# Binder mutations against an L7Ae-like protein

The target is the ribosomal protein L7Ae-like RNA K-turn-binding protein from Pectinatus.

Target sequence: MLDNKQQRLANLLSMASRANKIISGDFAISKAVAAGGVKLLLVAGDIASSTSLEYREIASKYRIPLIILEIDKHNLGYCIGKNERAAVAVCDEGFAEALKKILE

Starting minibinder sequence: MMEEFEEFLDVALEFLADFNEDPKAKKKDKEEALRKALKYVEAFEDGKPTKEDGREMISFILRLQKKFPKGKKKYGKRIEKARKRLEKAIEES

The two are predicted to dock like this:
Amino acid sequence: MLDNKQQRLANLLSMASRANKIISGDFAISKAVAAGGVKLLLVAGDIASSTSLEYREIASKYRIPLIILEIDKHNLGYCIGKNERAAVAVCDEGFAEALKKILE
Amino acid sequence: MMEEFEEFLDVALEFLADFNEDPKAKKKDKEEALRKALKYVEAFEDGKPTKEDGREMISFILRLQKKFPKGKKKYGKRIEKARKRLEKAIEES
């Protein structure tokens, strides 16, 4: 059952995206992680195991919190005004903390 | 009051997300809306929003409606219903 928590997450992601606090796309995320500005990685729940492992390895290497979402890559892309997205990088501590609290 | 706070918070977030996309909105107002949205989400998710949190959230959304007529038109009835329930819960707590 969809609940208010999922809608709250979607709304907050939309706001973060409009504020330019979201990076998406494998290349862009890798670049942002290496540059040191990423505060949280969110990964869609339906991506391939190998892709999920790549993100977990990147998160571990750079000590970035990573959360696997219940929503799929279509809905994750929709939340930020894009087509399908396997993952998004949150580049703002305030948004990252609020999102983590929603997902606890 | 948790249920009533959550109800108002959820419509407030929809309203604020639309406000953040409004090209006519001033940058400083968008920045305040984002900061307030984060504050209200954190208050709810920490599990004990205060009466003051509820009152401030209501006051901010009502004030921002004056600067965002499209949002007031789209969300105004839902905001008013949720506001009445939250204000009643605040008074009873």

Every structure and binding outcome here is a computed prediction, with no measurement behind it.

## Step 1: L16W

Problem: The starting design is the first reference, the best design so far. What does L16W, in the binder's first helix, do to affinity?

Solution: It sharply reduces predicted affinity. L16 rests against target M15, whereas the tryptophan variant cannot be placed on the target with confidence. The large ring may not fit the space that leucine occupies. L16 stays.

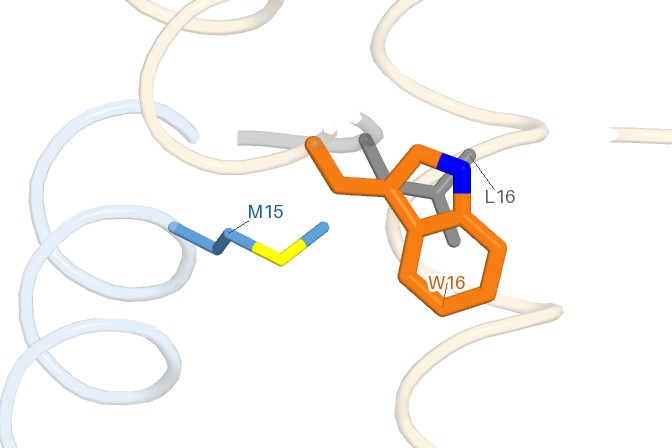
L16W beside target M15, with the old side chain in gray, the new one in orange and the target residue in blue. In every panel, a dashed line is a polar contact in that particular model; a bond that most other predictions lack is treated as absent in the text.

## Step 2: L9S

Problem: How does L9S, in the first helix, change affinity for the target?

Solution: The prediction is that it lowers it. L9 only grazes target R8, yet serine leaves the binder without a reliably modelled complex. So small a contact hardly explains the loss; leucine may instead support the binder's own fold. L9 is kept.

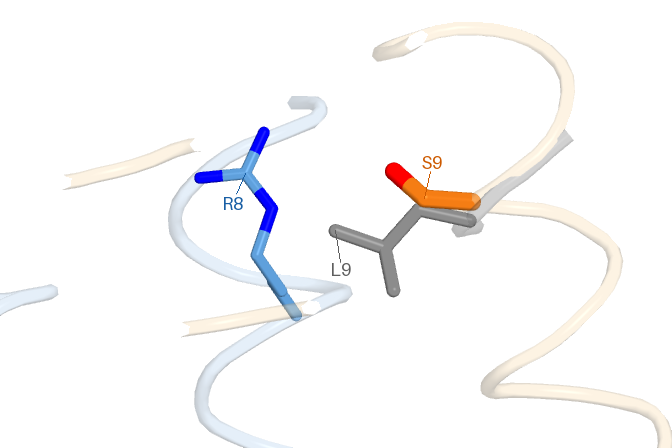
L9S with target R8.

## Step 3: N20D

Problem: True or false: N20D, in the first helix, would cost the binder some binding.

Solution: True; much of the predicted binding is lost. N20 lightly brushes target M15 and R18, and with aspartate no dependable arrangement emerges. Despite the nearby arginine, a negative charge may be poorly tolerated beside the nonpolar methionine. The reference is unchanged.

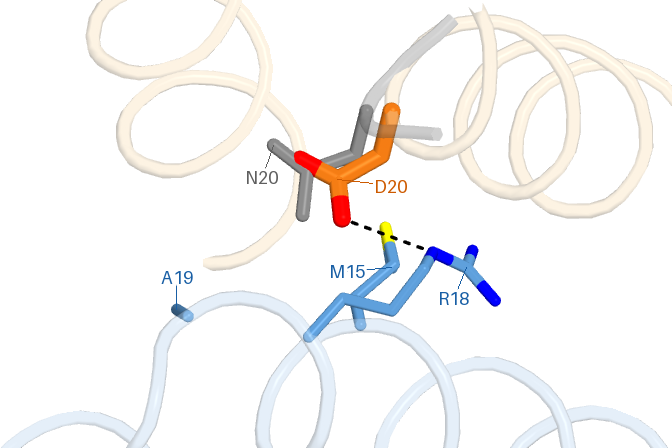
N20D with target M15, R18 and A19.

## Step 4: E42V

Problem: What does E42V, in the binder's second helix, do to affinity?

Solution: It raises predicted affinity. E42 makes only glancing contact with target G94, E97, A98 and K101. Valine settles against A98 and K101, although binder L16 loses its contact with target M15. The gain may come from the new packing, from removing a negative charge near target E97, or from both. E42V enters the reference.

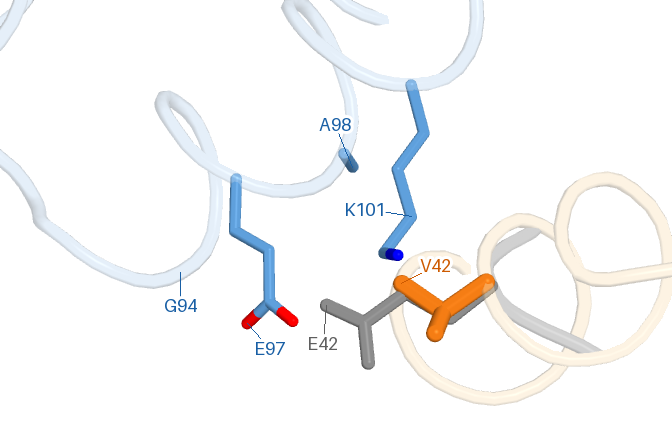
E42V with target G94, E97, A98 and K101.

## Step 5: D46A

Problem: How does D46A, in the second helix, change affinity?

Solution: It is expected to lower it. D46 lies against target K101 and forms a salt bridge with it. Alanine makes no lasting target contact, and binder V42 also loses K101. The aspartate plausibly holds the lysine where valine can reach it. D46 stays.

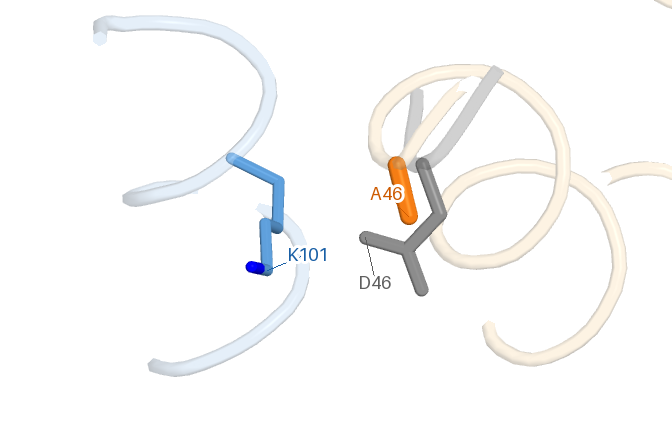
D46A with target K101.

## Step 6: D46N

Problem: True or false: D46N, at the same position, would cost some binding.

Solution: True; modelled binding falls. Asparagine replaces the salt bridge to target K101 with a hydrogen bond, and binder V42 again loses that lysine. Because asparagine is close to aspartate in shape, the two mutations here suggest that the charge is what matters. The reference keeps D46.

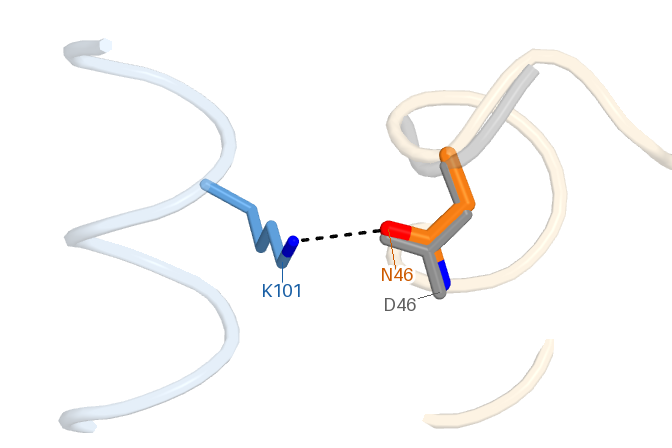
D46N with target K101.

## Step 7: L38R

Problem: What does L38R, in the second helix, do to affinity?

Solution: It reduces computed affinity. L38 sits against target L12, G94 and F95. Arginine keeps G94 and F95 and adds a salt bridge to target D92, but gives up L12; elsewhere, binder L16 regains target M15. The new charge pair apparently cannot make up for removing leucine from a hydrophobic patch. L38 remains.

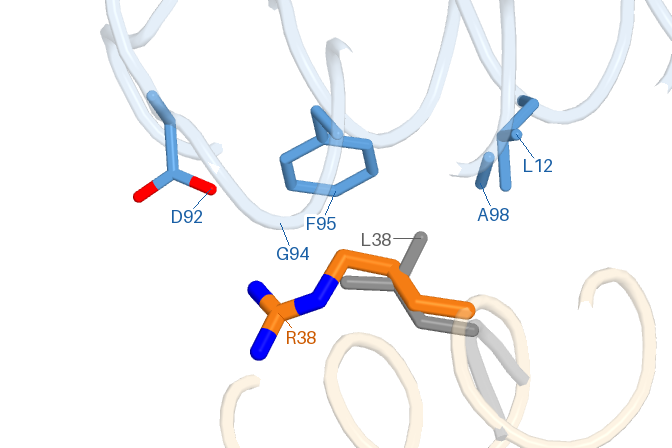
L38R with target L12, D92, G94, F95 and A98.

## Step 8: F44W

Problem: How does F44W, in the second helix, change affinity?

Solution: It leaves predicted affinity about the same. F44 leans on target R8, which tryptophan only skims. Binder L16 gains target M15, binder V42 gains target I102, and binder L34 trades target F95 for K21. Meanwhile, binder L38 and E45 lose their packing against target G94 and K101, respectively. These shifts may roughly cancel, and F44 is retained.

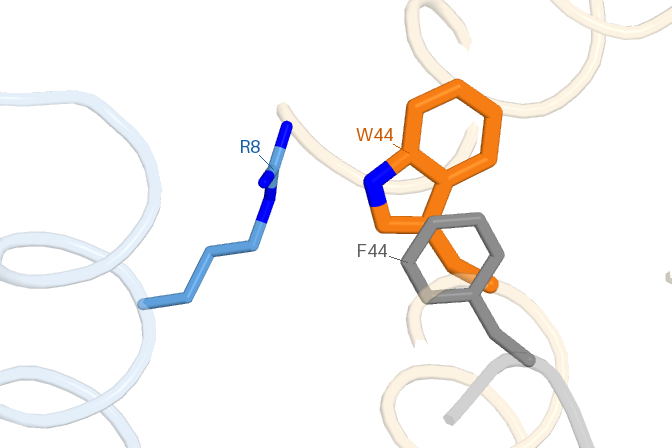
F44W with target R8.

## Step 9: N20M

Problem: True or false: N20M, in the first helix, would cost some binding.

Solution: False; the binder is predicted to gain binding. N20 scarcely reaches target M15, R18 and A19, while methionine packs against M15 and R18. Binder L16 also recovers target M15, and binder L34 adds target A19. A flexible nonpolar chain suits a neighbouring methionine and the hydrocarbon stem of arginine, which could explain why it helps where aspartate hurts. N20M joins E42V in the reference.

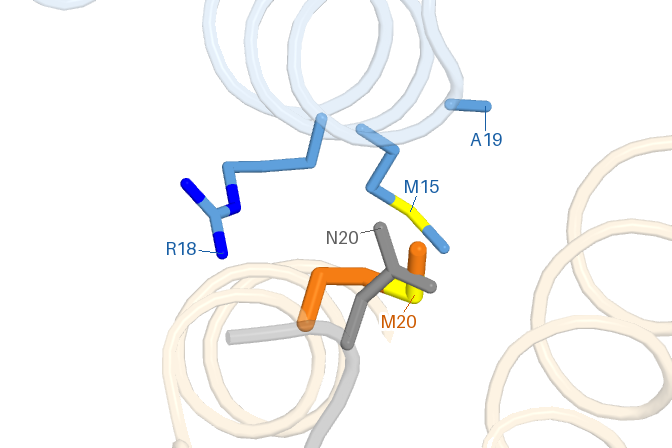
N20M with target M15, R18 and A19.

## Step 10: V42G

Problem: What does V42G, in the second helix, do to affinity?

Solution: It leaves computed affinity roughly where it is. Valine's packing against target A98 and K101 shrinks to a faint contact with K101, and binder D46 also stops packing against that lysine. This tolerance suggests that removing glutamate may account for much of the gain in step 4. V42 stays in the reference.

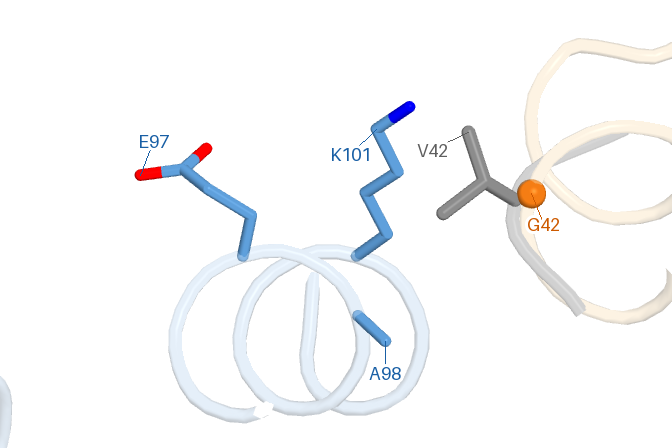
V42G with target E97, A98 and K101.

## Step 11: E14M

Problem: How does E14M, in the first helix, change affinity?

Solution: It is predicted to make little difference. Both glutamate and methionine merely brush target N11, and no other contacts change. The position seems too peripheral for a nonpolar side chain to find useful packing. The mutation is not carried forward.

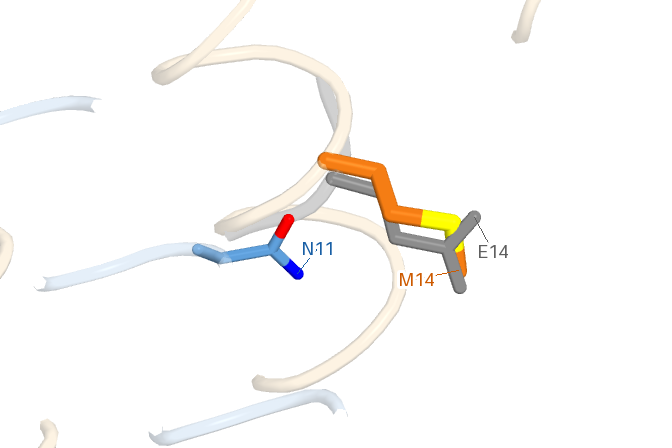
E14M with target N11.

## Step 12: D10E

Problem: True or false: D10E, in the first helix, would cost some binding.

Solution: False; predicted binding is essentially retained. D10 forms a salt bridge with target R8, while the longer glutamate finds no stable partner. Binder L34 exchanges target A19 and F95 for A16, binder L38 exchanges target G94 for A98, and binder V42 gains target I102. The lost bridge may be dispensable because binder E6 and E45 also pair with that arginine. D10 is kept.

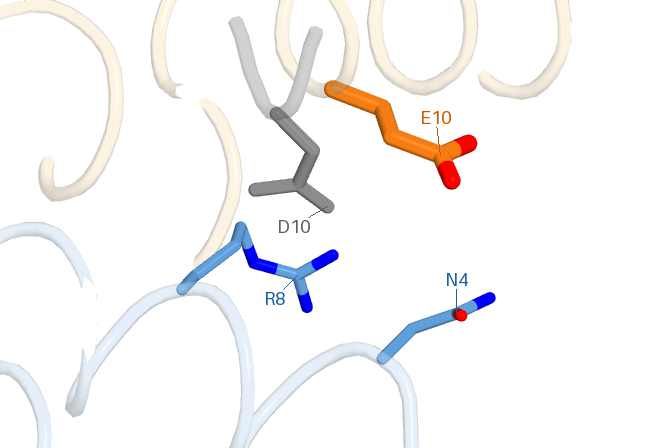
D10E with target N4 and R8.

## Step 13: V42A

Problem: What does V42A, in the second helix, do to affinity?

Solution: It reduces modelled affinity. Where valine meets target A98 and K101, alanine only grazes K101, and binder D46 loses its packing against that lysine. Glycine shows the same changes without a clear penalty, so the contacts do not explain the difference. V42 remains.

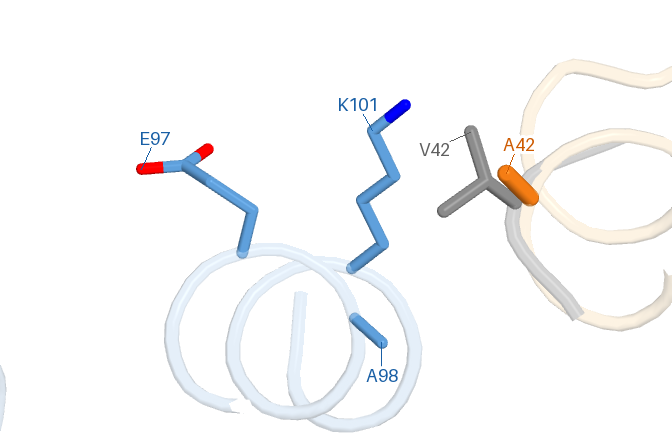
V42A with target E97, A98 and K101.

## Step 14: E45P

Problem: How does E45P, in the second helix, change affinity?

Solution: It greatly lowers predicted affinity. E45 forms a salt bridge with target R8 and lies against target K101 and I102. Proline keeps only K101, and binder F44 loses target R8 as well. Proline also lacks the backbone hydrogen that a helix uses for hydrogen bonding, so distortion may add to the lost contacts; this step cannot separate the two effects. E45 stays.

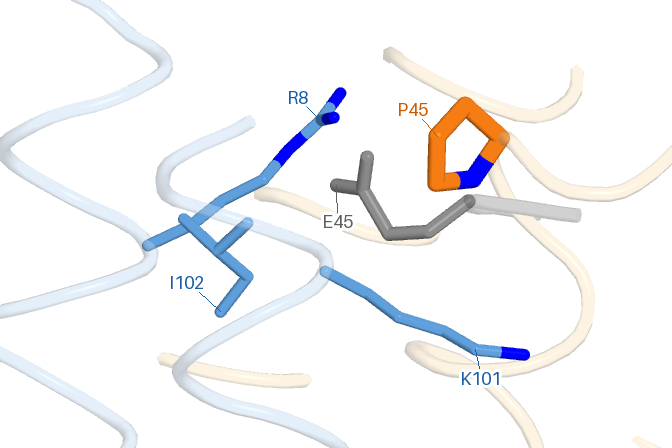
E45P with target R8, K101 and I102.

## Step 15: L13V

Problem: True or false: L13V, in the first helix, would cost some binding.

Solution: False; computed binding holds about level. L13 contacts target R8 and N11, and the shorter valine keeps only N11. Binder E31 gains a salt bridge to target K21, binder L34 moves from target A19 to A16, and binder L38 from target G94 to A98. Binder E45 stops packing against target K101. The gains may offset the losses, and the reference keeps L13.

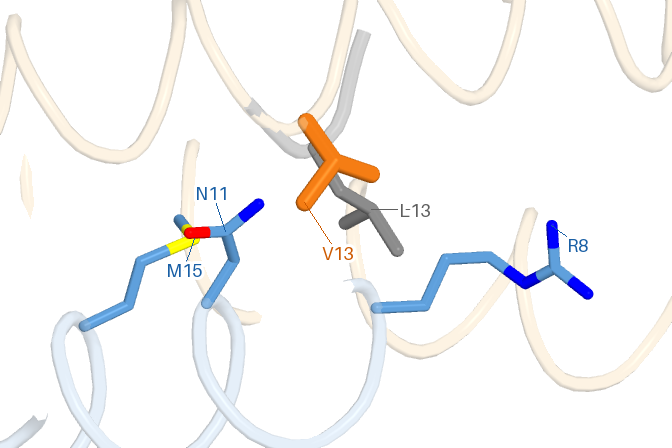
L13V with target R8, N11 and M15.

## Step 16: L9D

Problem: What does L9D, in the first helix, do to affinity?

Solution: It is expected to reduce it. Leucine and aspartate both make only marginal contact with target R8. Binder V42 gains target I102 and binder E45 gains target K5, but binder L34 loses target A19 and F95, and binder L38 loses target G94. As with serine, a polar residue here may unsettle the packing of the binder's own helices. L9 is retained.

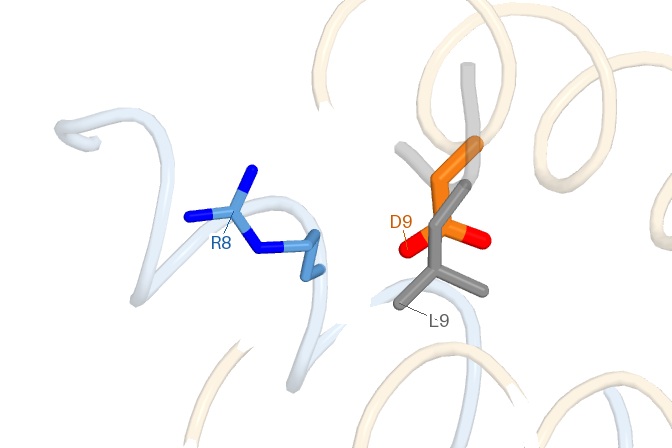
L9D with target R8.

## Step 17: L34I

Problem: How does L34I, in the second helix, change affinity?

Solution: It raises predicted affinity. L34 touches target M15, A19 and F95, whereas isoleucine rests against F95 alone. The contacts do not explain the gain, though the differently branched side chain might fit more comfortably. L34I enters the reference.

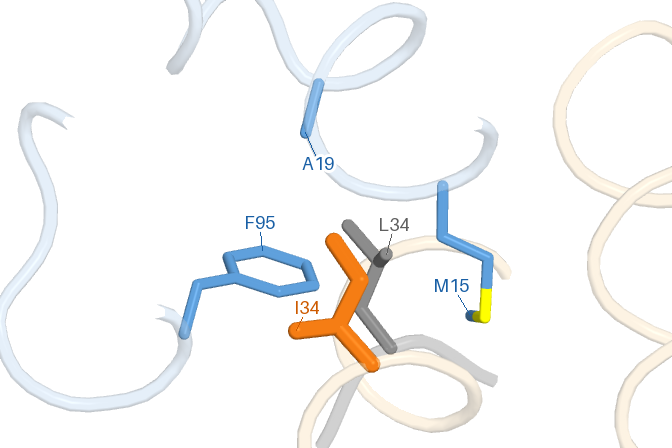
L34I with target M15, A19 and F95.

## The resulting design

The best design of the series carries N20M, L34I and E42V, and its predicted binding ranks far above that of the starting design. Its interface is modelled with confidence.

Final sequence: MMEEFEEFLDVALEFLADFMEDPKAKKKDKEEAIRKALKYVVAFEDGKPTKEDGREMISFILRLQKKFPKGKKKYGKRIEKARKRLEKAIEES

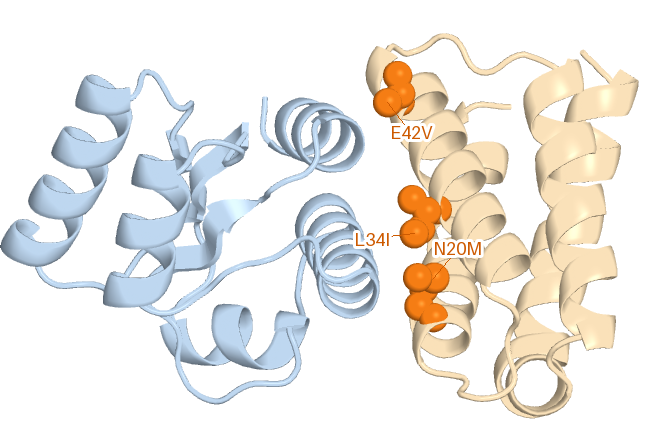
The whole final complex, with the target in pale blue, the binder in pale orange and the side chains that differ from the start as orange spheres.

## What this target wants from a binder

The predictions favor nonpolar side chains, presented by two helices, over target L12, M15, F95 and I102. Binder L16, M20 and A37 gather around target M15, with M20 also reaching target R18 and A19. Binder I34 and L38 cover target F95, while binder V41 meets target L12 and I102. At binder position 42, valine is preferred to glutamate or alanine, although glycine does about as well.

They also favor acidic side chains facing the target's basic residues. Binder D46 pairs with target K101, and neither neutral replacement matches it. Binder E6, D10 and E45 pair with target R8, though the bridge from D10 appears expendable. Binder positions 13, 14 and 44 each tolerate the one alternative tried.

The changes the predictions disfavor in the binder are tryptophan at 16, aspartate at 20, arginine at 38, proline at 45 and loss of the charge at 46. Small polar residues at position 9 are also best avoided, even though that position hardly meets the target.